# Changing a minibinder against a FimT family protein

The target is a pilus assembly FimT family protein from *Dialister*, or possibly one domain of it. Its site is a stretch of strands and adjoining loops, with aromatic, polar and charged side chains.

Target sequence: MGMAMAVPSLSDWQEERQLDLAAEELASAIREAETEARSETSRYGNVVARTYFFCAQDGDHVSYFTRKGTTTIRPKGSFPENIRGTGNLNLTLRKDGYAVESSKYSMYLRTKDGKYARQIVVAAYTGRVRIVRDA

Starting binder: NSPAEQAQTQDEKAFIRRMYRQYRRAIEAGNGKLVDYDSPPAYYTMEELRAQARMLYRVLEEMEAAEAAQ

Modelled complex:
Amino acid sequence: MGMAMAVPSLSDWQEERQLDLAAEELASAIREAETEARSETSRYGNVVARTYFFCAQDGDHVSYFTRKGTTTIRPKGSFPENIRGTGNLNLTLRKDGYAVESSKYSMYLRTKDGKYARQIVVAAYTGRVRIVRDA
Amino acid sequence: NSPAEQAQTQDEKAFIRRMYRQYRRAIEAGNGKLVDYDSPPAYYTMEELRAQARMLYRVLEEMEAAEAAQ
């Protein structure tokens, strides 16, 4: 007999929704890092510290965090185990929010079963963050 | 710095080291694949892999220097 695959299940819909929420969370975290990069805060004089944003699969979870100079800006965030990463983001952000000196400006988040994926893209020139749905 | 902040910094450094080793392994393999656990590999040019590794190494150096100054 045809299984639930012939008719989308509620769990499939919930997984896609969960992925969309994760993608929005990641995009928001990147935008926060860009805002921090524009900040002139420095405890020791003129602001010269670079802001870094990191996101990668680390064991069973995709995790992310932001650093400015030697200081952690926010606690490390993680996604639920059913959200997987392909590629990673290692961004160096300028004071004006550009993703300067980064050589890769996107990564994918996907469901563990691979049915759904979202690409999170950071525009190198403007720093604009967008989420691209399934190809 | 508080003990919680120190632990967080060490956790972040360990994370960055794991990413650095991942890029180093991909460079040594020479096939442009950044291998993840159960995920399909991400494909990078060798230039991209080297640039990412260099950036991560610099970040680790900055963190080590800051620790030595404390």
């Amino acid at each position: 007999m045809g299984m639930a695959m012939a008719v989308p299940s509620l769990s499939d819909w919930q997984e896609e929704r969960q992925l969309d929420l994760a993608a929005e969370e990641l995009a928001s975290a990147i935008r926060e890092a860009e805002t921090e990069a524009r900040s002139e805060t420095s405890r020791y004089g003129n602001v010269v510290a670079r802001t870094y944003f990191f996101c990668a699969q680390d064991g069973d979870h995709v995790s992310y965090f932001t650093r400015k100079g030697t200081t952690t800006i926010r606690p490390k965030g993680s996604f639920p185990e059913n959200i997987r990463g392909t590629g990673n983001l290692n961004l160096t952000l300028r004071k004006d929010g550009y993703a300067v000196e980064s050589s890769k400006y996107s990564m994918y988040l996907r469901t563990k079963d691979g049915k759904y994926a979202r690409q999170i893209v950071v525009a190198a020139y403007t720093g604009r963050v967008r989420i691209v749905r399934d190809a | 710095n508080s003990p919680a902040e120190q632990a967080q910094t060490q956790d972040e450094k360990a994370f960055i080291r794991r990413m650095y080793r991942q890029y180093r392994r991909a460079i040594e393999a020479g096939n442009g694949k950044l291998v993840d656990y159960d995920s399909p590999p991400a494909y990078y040019t060798m230039e991209e892999l080297r640039a990412q590794a260099r950036m991560l190494y610099r970040v680790l150096e900055e963190m080590e220097a800051a620790e030595a100054a404390q």

The 70-residue binder meets this site with two helices and the loop between them. Every structure and binding outcome here comes from computation, with nothing measured. Each trial changes binder residues in the parent sequence, the best design so far.

## Trial 1: Arg18 to Asn, Met55 to Trp

What happens with one change in each helix?

Prediction: Affinity falls. Arg18 pairs with target Asp58, while Asn18 has no lasting partner. Trp55 keeps methionine's packing on target Tyr52, Phe54 and Asn90 but trades Leu91 for Glu101. Either change could be responsible.

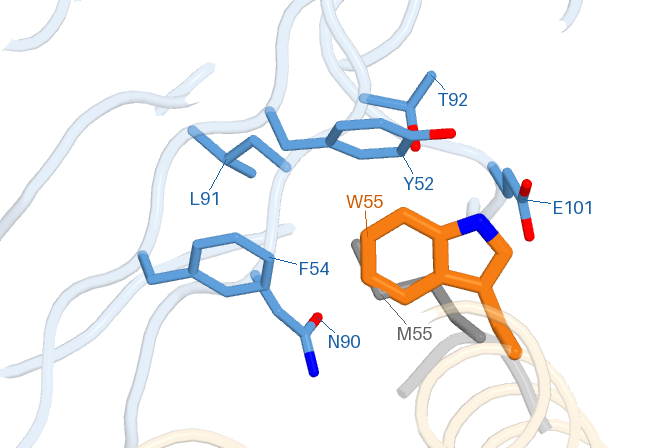
Met55 (gray) to Trp (orange), with target Tyr52, Phe54, Asn90 and Leu91 in blue. Throughout, dashed lines are the polar contacts of just the one model drawn; the description keeps to bonds found in a majority of the models.

## Trial 2: Glu12 to Tyr, Ile16 to Arg, Asp38 to Ala, Tyr43 to Ala

What if helix 1 gains bulk and the loop sheds some?

Prediction: A large loss, with no reliable placement of the binder. In the parent sequence, Glu12 pairs with target Arg67, Ile16 lies against target Phe54 and Phe65, and both loop residues are peripheral. Burying arginine's charge against those rings may be costly.

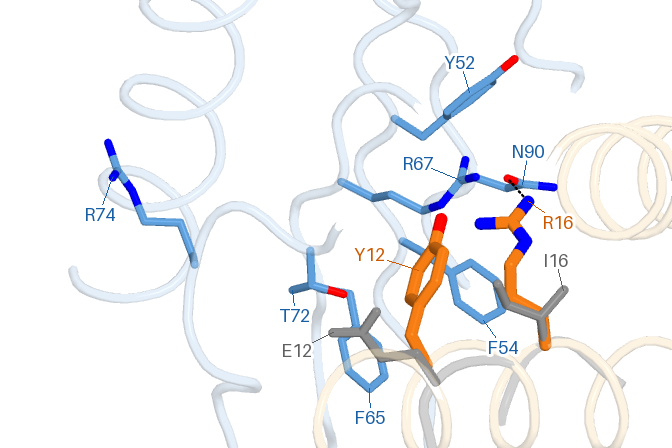
Glu12 to Tyr and Ile16 to Arg, with target Phe54, Phe65 and Arg67.

## Trial 3: Glu12 to His, Tyr44 to Met, Leu56 to Gln, Arg58 to Leu

How do changes across all three segments fare?

Prediction: Affinity falls sharply. His12 replaces the salt bridge to target Arg67 with a hydrogen bond, and Met44 loses target Asn88 and Lys104. Gln56 puts a polar group against target Phe54, while Leu58 gives up the pairing with target Glu101.

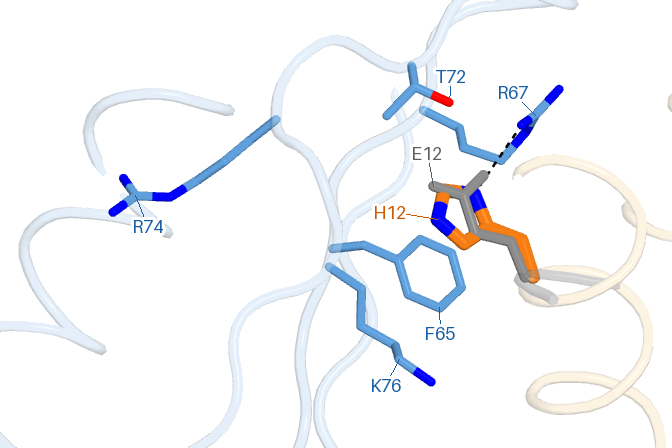
Glu12 to His, beside target Phe65, Arg67 and Thr72.

## Trial 4: Glu48 to Asp, Glu62 to Arg

What comes of shortening one helix 2 acid and reversing another's charge?

Prediction: The loss is large, and the binding arrangement becomes uncertain. Glu48 only grazes the target, but Glu62 hydrogen-bonds to target Tyr52. An arginine there might be repelled by nearby target Arg50.

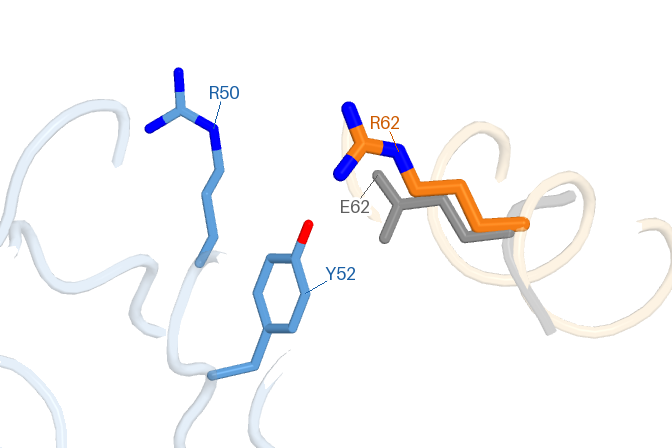
Glu62 to Arg, overlaid on the parent's pose, with target Arg50 and Tyr52.

## Trial 5: Phe15 to Asp, Arg18 to Ser

What do two small polar residues do in helix 1?

Prediction: Affinity falls steeply, and no dependable complex emerges. Phe15 had covered target Ala56, Asp58, Ser63 and Phe65. The changes remove both that ring and Arg18's salt bridge, and probably set one acid against another at target Asp58.

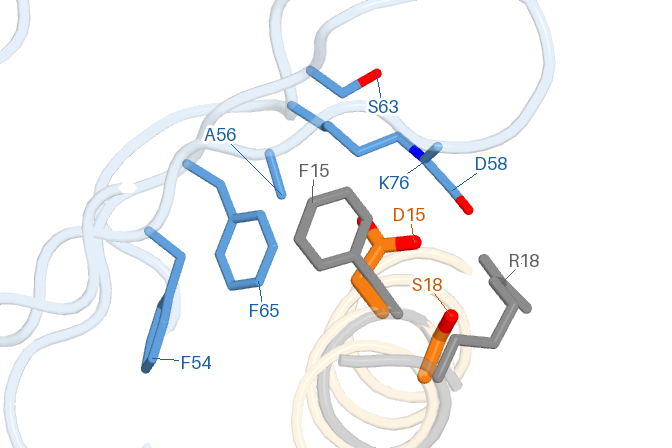
Phe15 to Asp and Arg18 to Ser, with target Ala56, Asp58 and Phe65.

## Trial 6: Asp11 to Leu, Glu12 to Trp, Tyr23 to Leu, Tyr37 to Asp

What about a greasier helix 1 and a more acidic loop?

Prediction: A large loss. Trp12 packs broadly, reaching target Tyr64, Arg74 and Pro75. Yet the salt bridges from Asp11 and Glu12 to target Lys76 and Arg67 disappear, as does Tyr23's hydrogen bond to target Asn88. Asp37 has no stable contact.

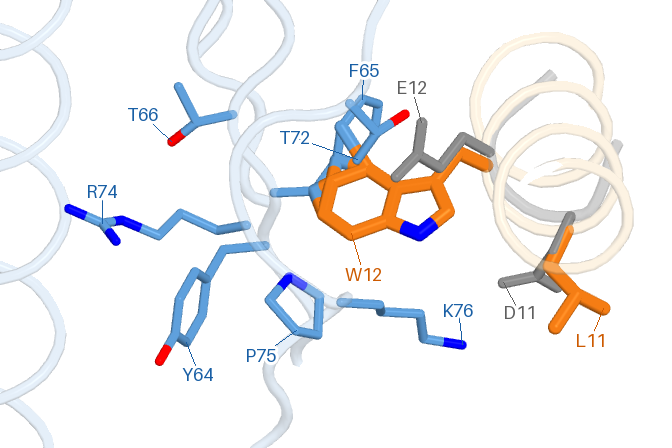
Glu12 to Trp and Asp11 to Leu, with target Phe65, Arg74 and Lys76.

## Trial 7: Tyr37 to Leu, Ala51 to Gly

What follows from two smaller residues?

Prediction: Affinity falls a long way. Tyr37 in the loop and Ala51 in helix 2 merely brush the target, so contacts do not explain this. Glycine may destabilize the helix.

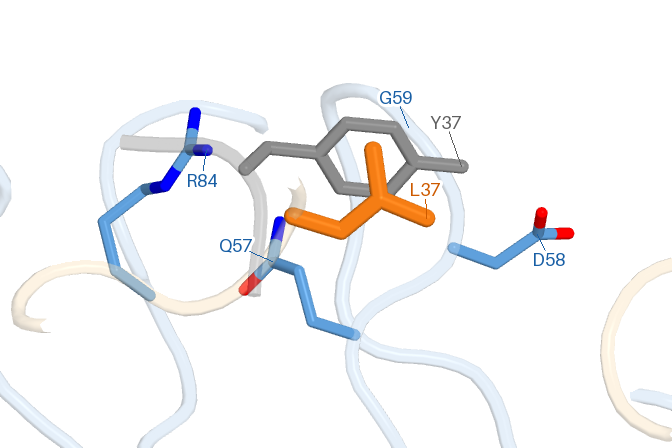
Tyr37 to Leu, near target Gln57, Gly59 and Arg84.

## Trial 8: Tyr37 to Ala, Ser39 to Asp, Tyr44 to Gln, Arg58 to Val

How does a reworked loop fare alongside a valine in helix 2?

Prediction: Affinity rises, and this becomes the parent sequence. Ala37 is out of contact, and positions 39 and 44 lose hydrogen bonds to the target backbone. However, Asp39 brings an acid near target Arg110, and Val58 removes a positive charge beside target Arg50, at the cost of the bridge to target Glu101. Better charge matching is plausible, though no change is isolated.

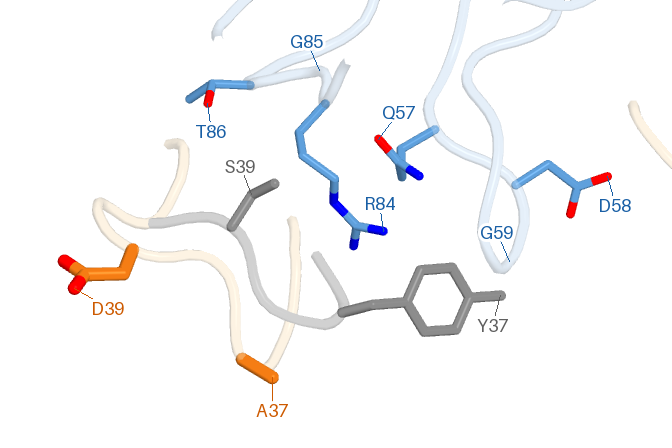
Ser39 to Asp and Tyr37 to Ala, with target Gln57, Arg84 and Gly85.

## Trial 9: Glu12 to Leu, Asp36 to Gln

What if two acids become neutral?

Prediction: A gain, and both changes carry forward. Leu12 exchanges the salt bridge to target Arg67 for packing against it, keeps Phe65 and reaches Phe54. Unlike Asp36, Gln36 hydrogen-bonds to target Asn88 and the Gly87 backbone. Leucine may suit the aromatic surface, but either change could help.

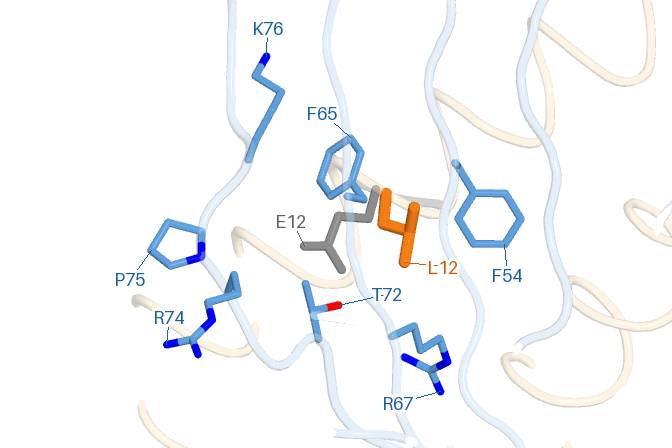
Glu12 to Leu, with target Phe54, Phe65 and Arg67.

## Trial 10: Ile16 to Leu, Gln44 to Tyr

What happens when a side-chain branch moves and the loop's tyrosine returns?

Prediction: Affinity rises, giving a new parent sequence. Leu16 rests on target Phe54, as isoleucine did. Tyr44 keeps target Lys104 and restores the hydrogen bond to the Asn88 backbone. This may help seat helix 2, where Glu48 now pairs with target Lys104 and Gln52 bonds to target Ser102 and Ser103.

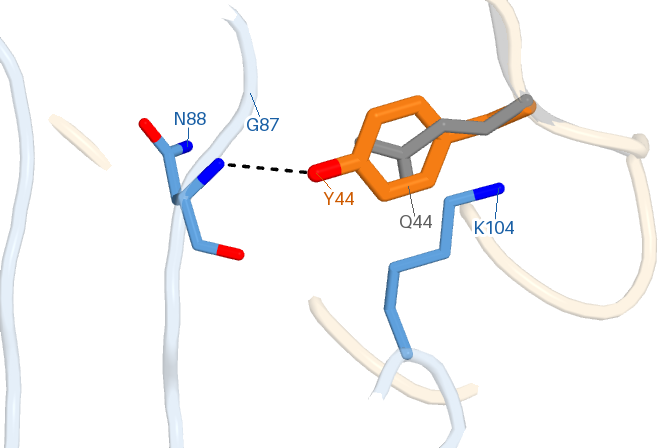
Gln44 to Tyr, with target Gly87, Asn88 and Lys104.

## Trial 11: Phe15 to Tyr, Arg18 to Gln, Gln36 to Glu, Gln52 to Val

How does redistributing polar groups play out?

Prediction: A large loss. The binder shifts as Tyr15 bonds to the target Ser63 backbone, and Leu12 and Leu16 leave target Phe54. Gln18 holds target Asp58 by only a hydrogen bond, Glu36 disengages, and Val52 cannot make glutamine's hydrogen bonds.

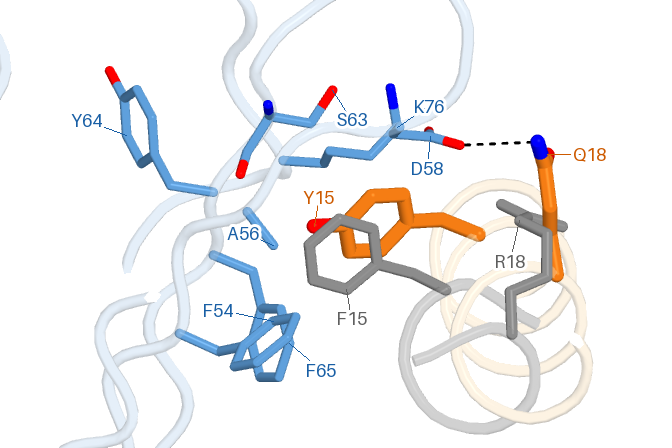
Phe15 to Tyr and Arg18 to Gln, with target Asp58, Ser63 and Phe65.

## Trial 12: Tyr23 to Leu, Glu48 to Asn, Met55 to Tyr, Val59 to Ile

What do these changes, mostly in helix 2, bring?

Prediction: Affinity falls. Tyr55 adds hydrogen bonds to the target backbone at Phe53 and Leu91, and Ile59 swaps target Phe54 for Phe65. The lost links from Tyr23 to target Asn88 and from Glu48 to target Lys104 may outweigh the additions.

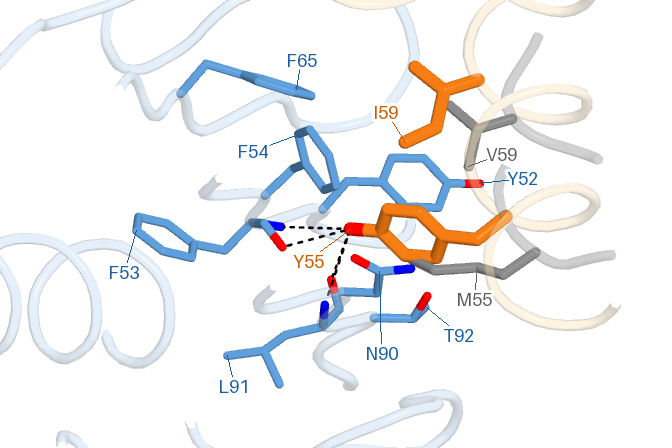
Met55 to Tyr and Val59 to Ile, with target Tyr52, Phe54 and Leu91.

## Trial 13: Asp11 to Glu, Leu16 to Lys

How does helix 1 respond to a longer acid and a lysine?

Prediction: A heavy loss, leaving the binder's position unresolved. Glutamate could in principle keep Asp11's pairing with target Lys76. Lysine is the likelier cause, bringing charge to where Leu16 meets target Phe54.

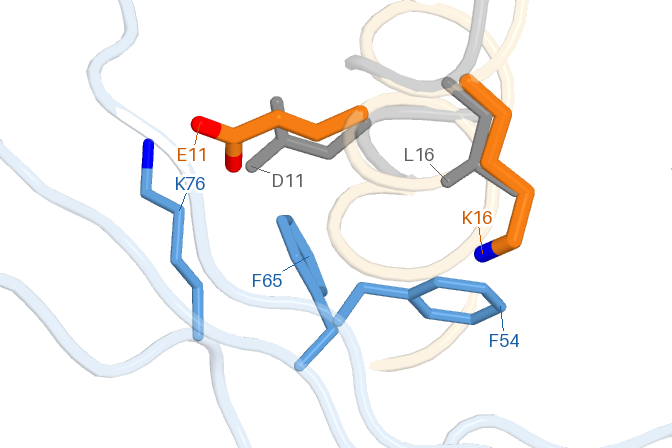
Leu16 to Lys and Asp11 to Glu, overlaid on the parent's pose, with target Phe54, Phe65 and Lys76.

## Trial 14: Leu12 to Met, Asp39 to Gln

What about a flexible methionine and a neutral amide?

Prediction: Affinity falls markedly. In the parent sequence, Asp39 now forms salt bridges with target Arg84 and Arg110, which Gln39 only skims. Met12 also gives up target Phe54 for Thr72.

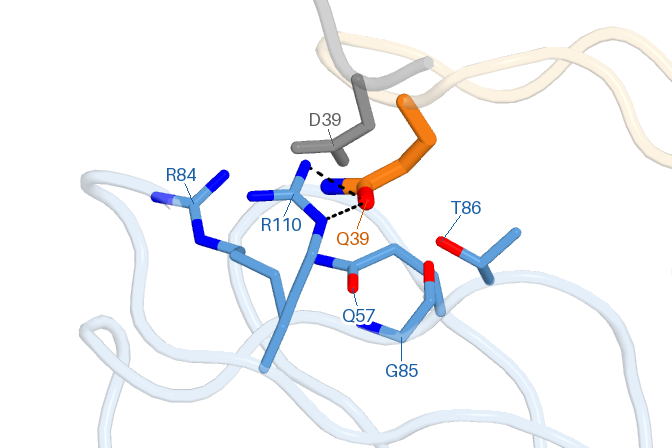
Asp39 to Gln, with target Arg84 and Arg110.

## Trial 15: Leu12 to Met, Asp39 to Glu

And if the same methionine comes with a longer acid?

Prediction: A loss, though a smaller one. Glu39 keeps both salt bridges, and Met12 here retains target Phe54. This variant differs from the previous one only at position 39, suggesting that negative charge matters there. The remaining loss could come from either change.

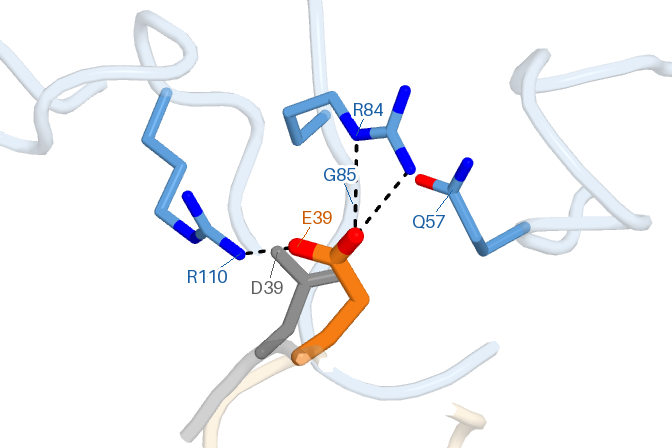
Asp39 to Glu, with target Gln57, Arg84 and Arg110.

## Trial 16: Phe15 to Arg, Ala66 to Leu

What if helix 1 gains a charge and helix 2 some bulk?

Prediction: Affinity falls greatly, with no trustworthy bound structure. Ala66 had touched target Thr70. Losing Phe15's ring against target Ala56 and Phe65 probably matters more, although the changes are not tested separately.

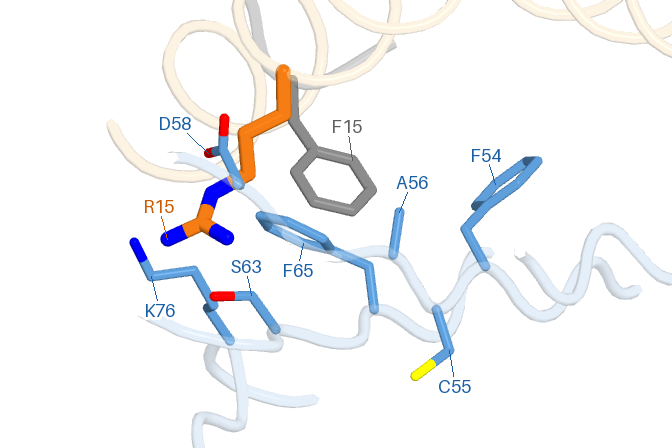
Phe15 to Arg, overlaid on the parent's pose, with target Ala56, Asp58 and Phe65.

## The resulting design

The best design comes from trial 10, with a large predicted gain over the start. It carries Leu12, Leu16, Gln36, Ala37, Asp39 and Val58, with Tyr44 restored.

Final sequence: NSPAEQAQTQDLKAFLRRMYRQYRRAIEAGNGKLVQADDPPAYYTMEELRAQARMLYVVLEEMEAAEAAQ

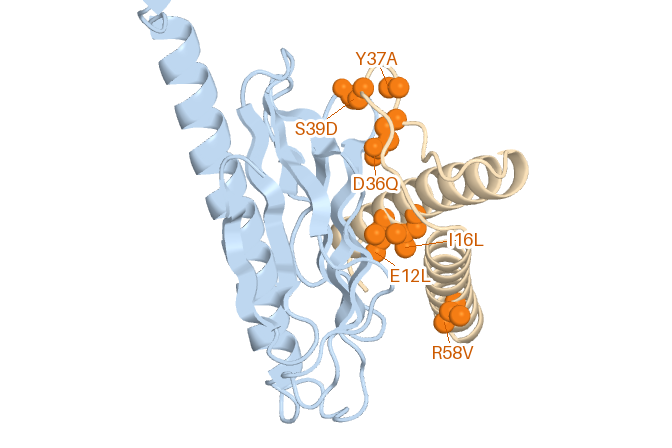
The final complex, with the target pale blue, the binder pale orange and side chains that differ from the start as orange spheres.

## What does this target want?

The predictions favor a hydrophobic center: binder Leu12, Phe15, Leu16, Met55 and Val59 over the patch formed by target Tyr52, Phe54 and Phe65. Around it they favor complementary charges, with Asp39 facing target Arg84 and Arg110, and Asp11, Arg18, Glu48 and Glu62 facing target Lys76, Asp58, Lys104 and Arg50, respectively. Binder Tyr23, Tyr44 and Gln52 add hydrogen bonds to the target's loops.

They disfavor charge at binder positions 15 and 16, arginine at 62, glutamine at 39, and extra bulk accompanied by lost polar pairings. Because the changes come in groups, most of these preferences remain inferences.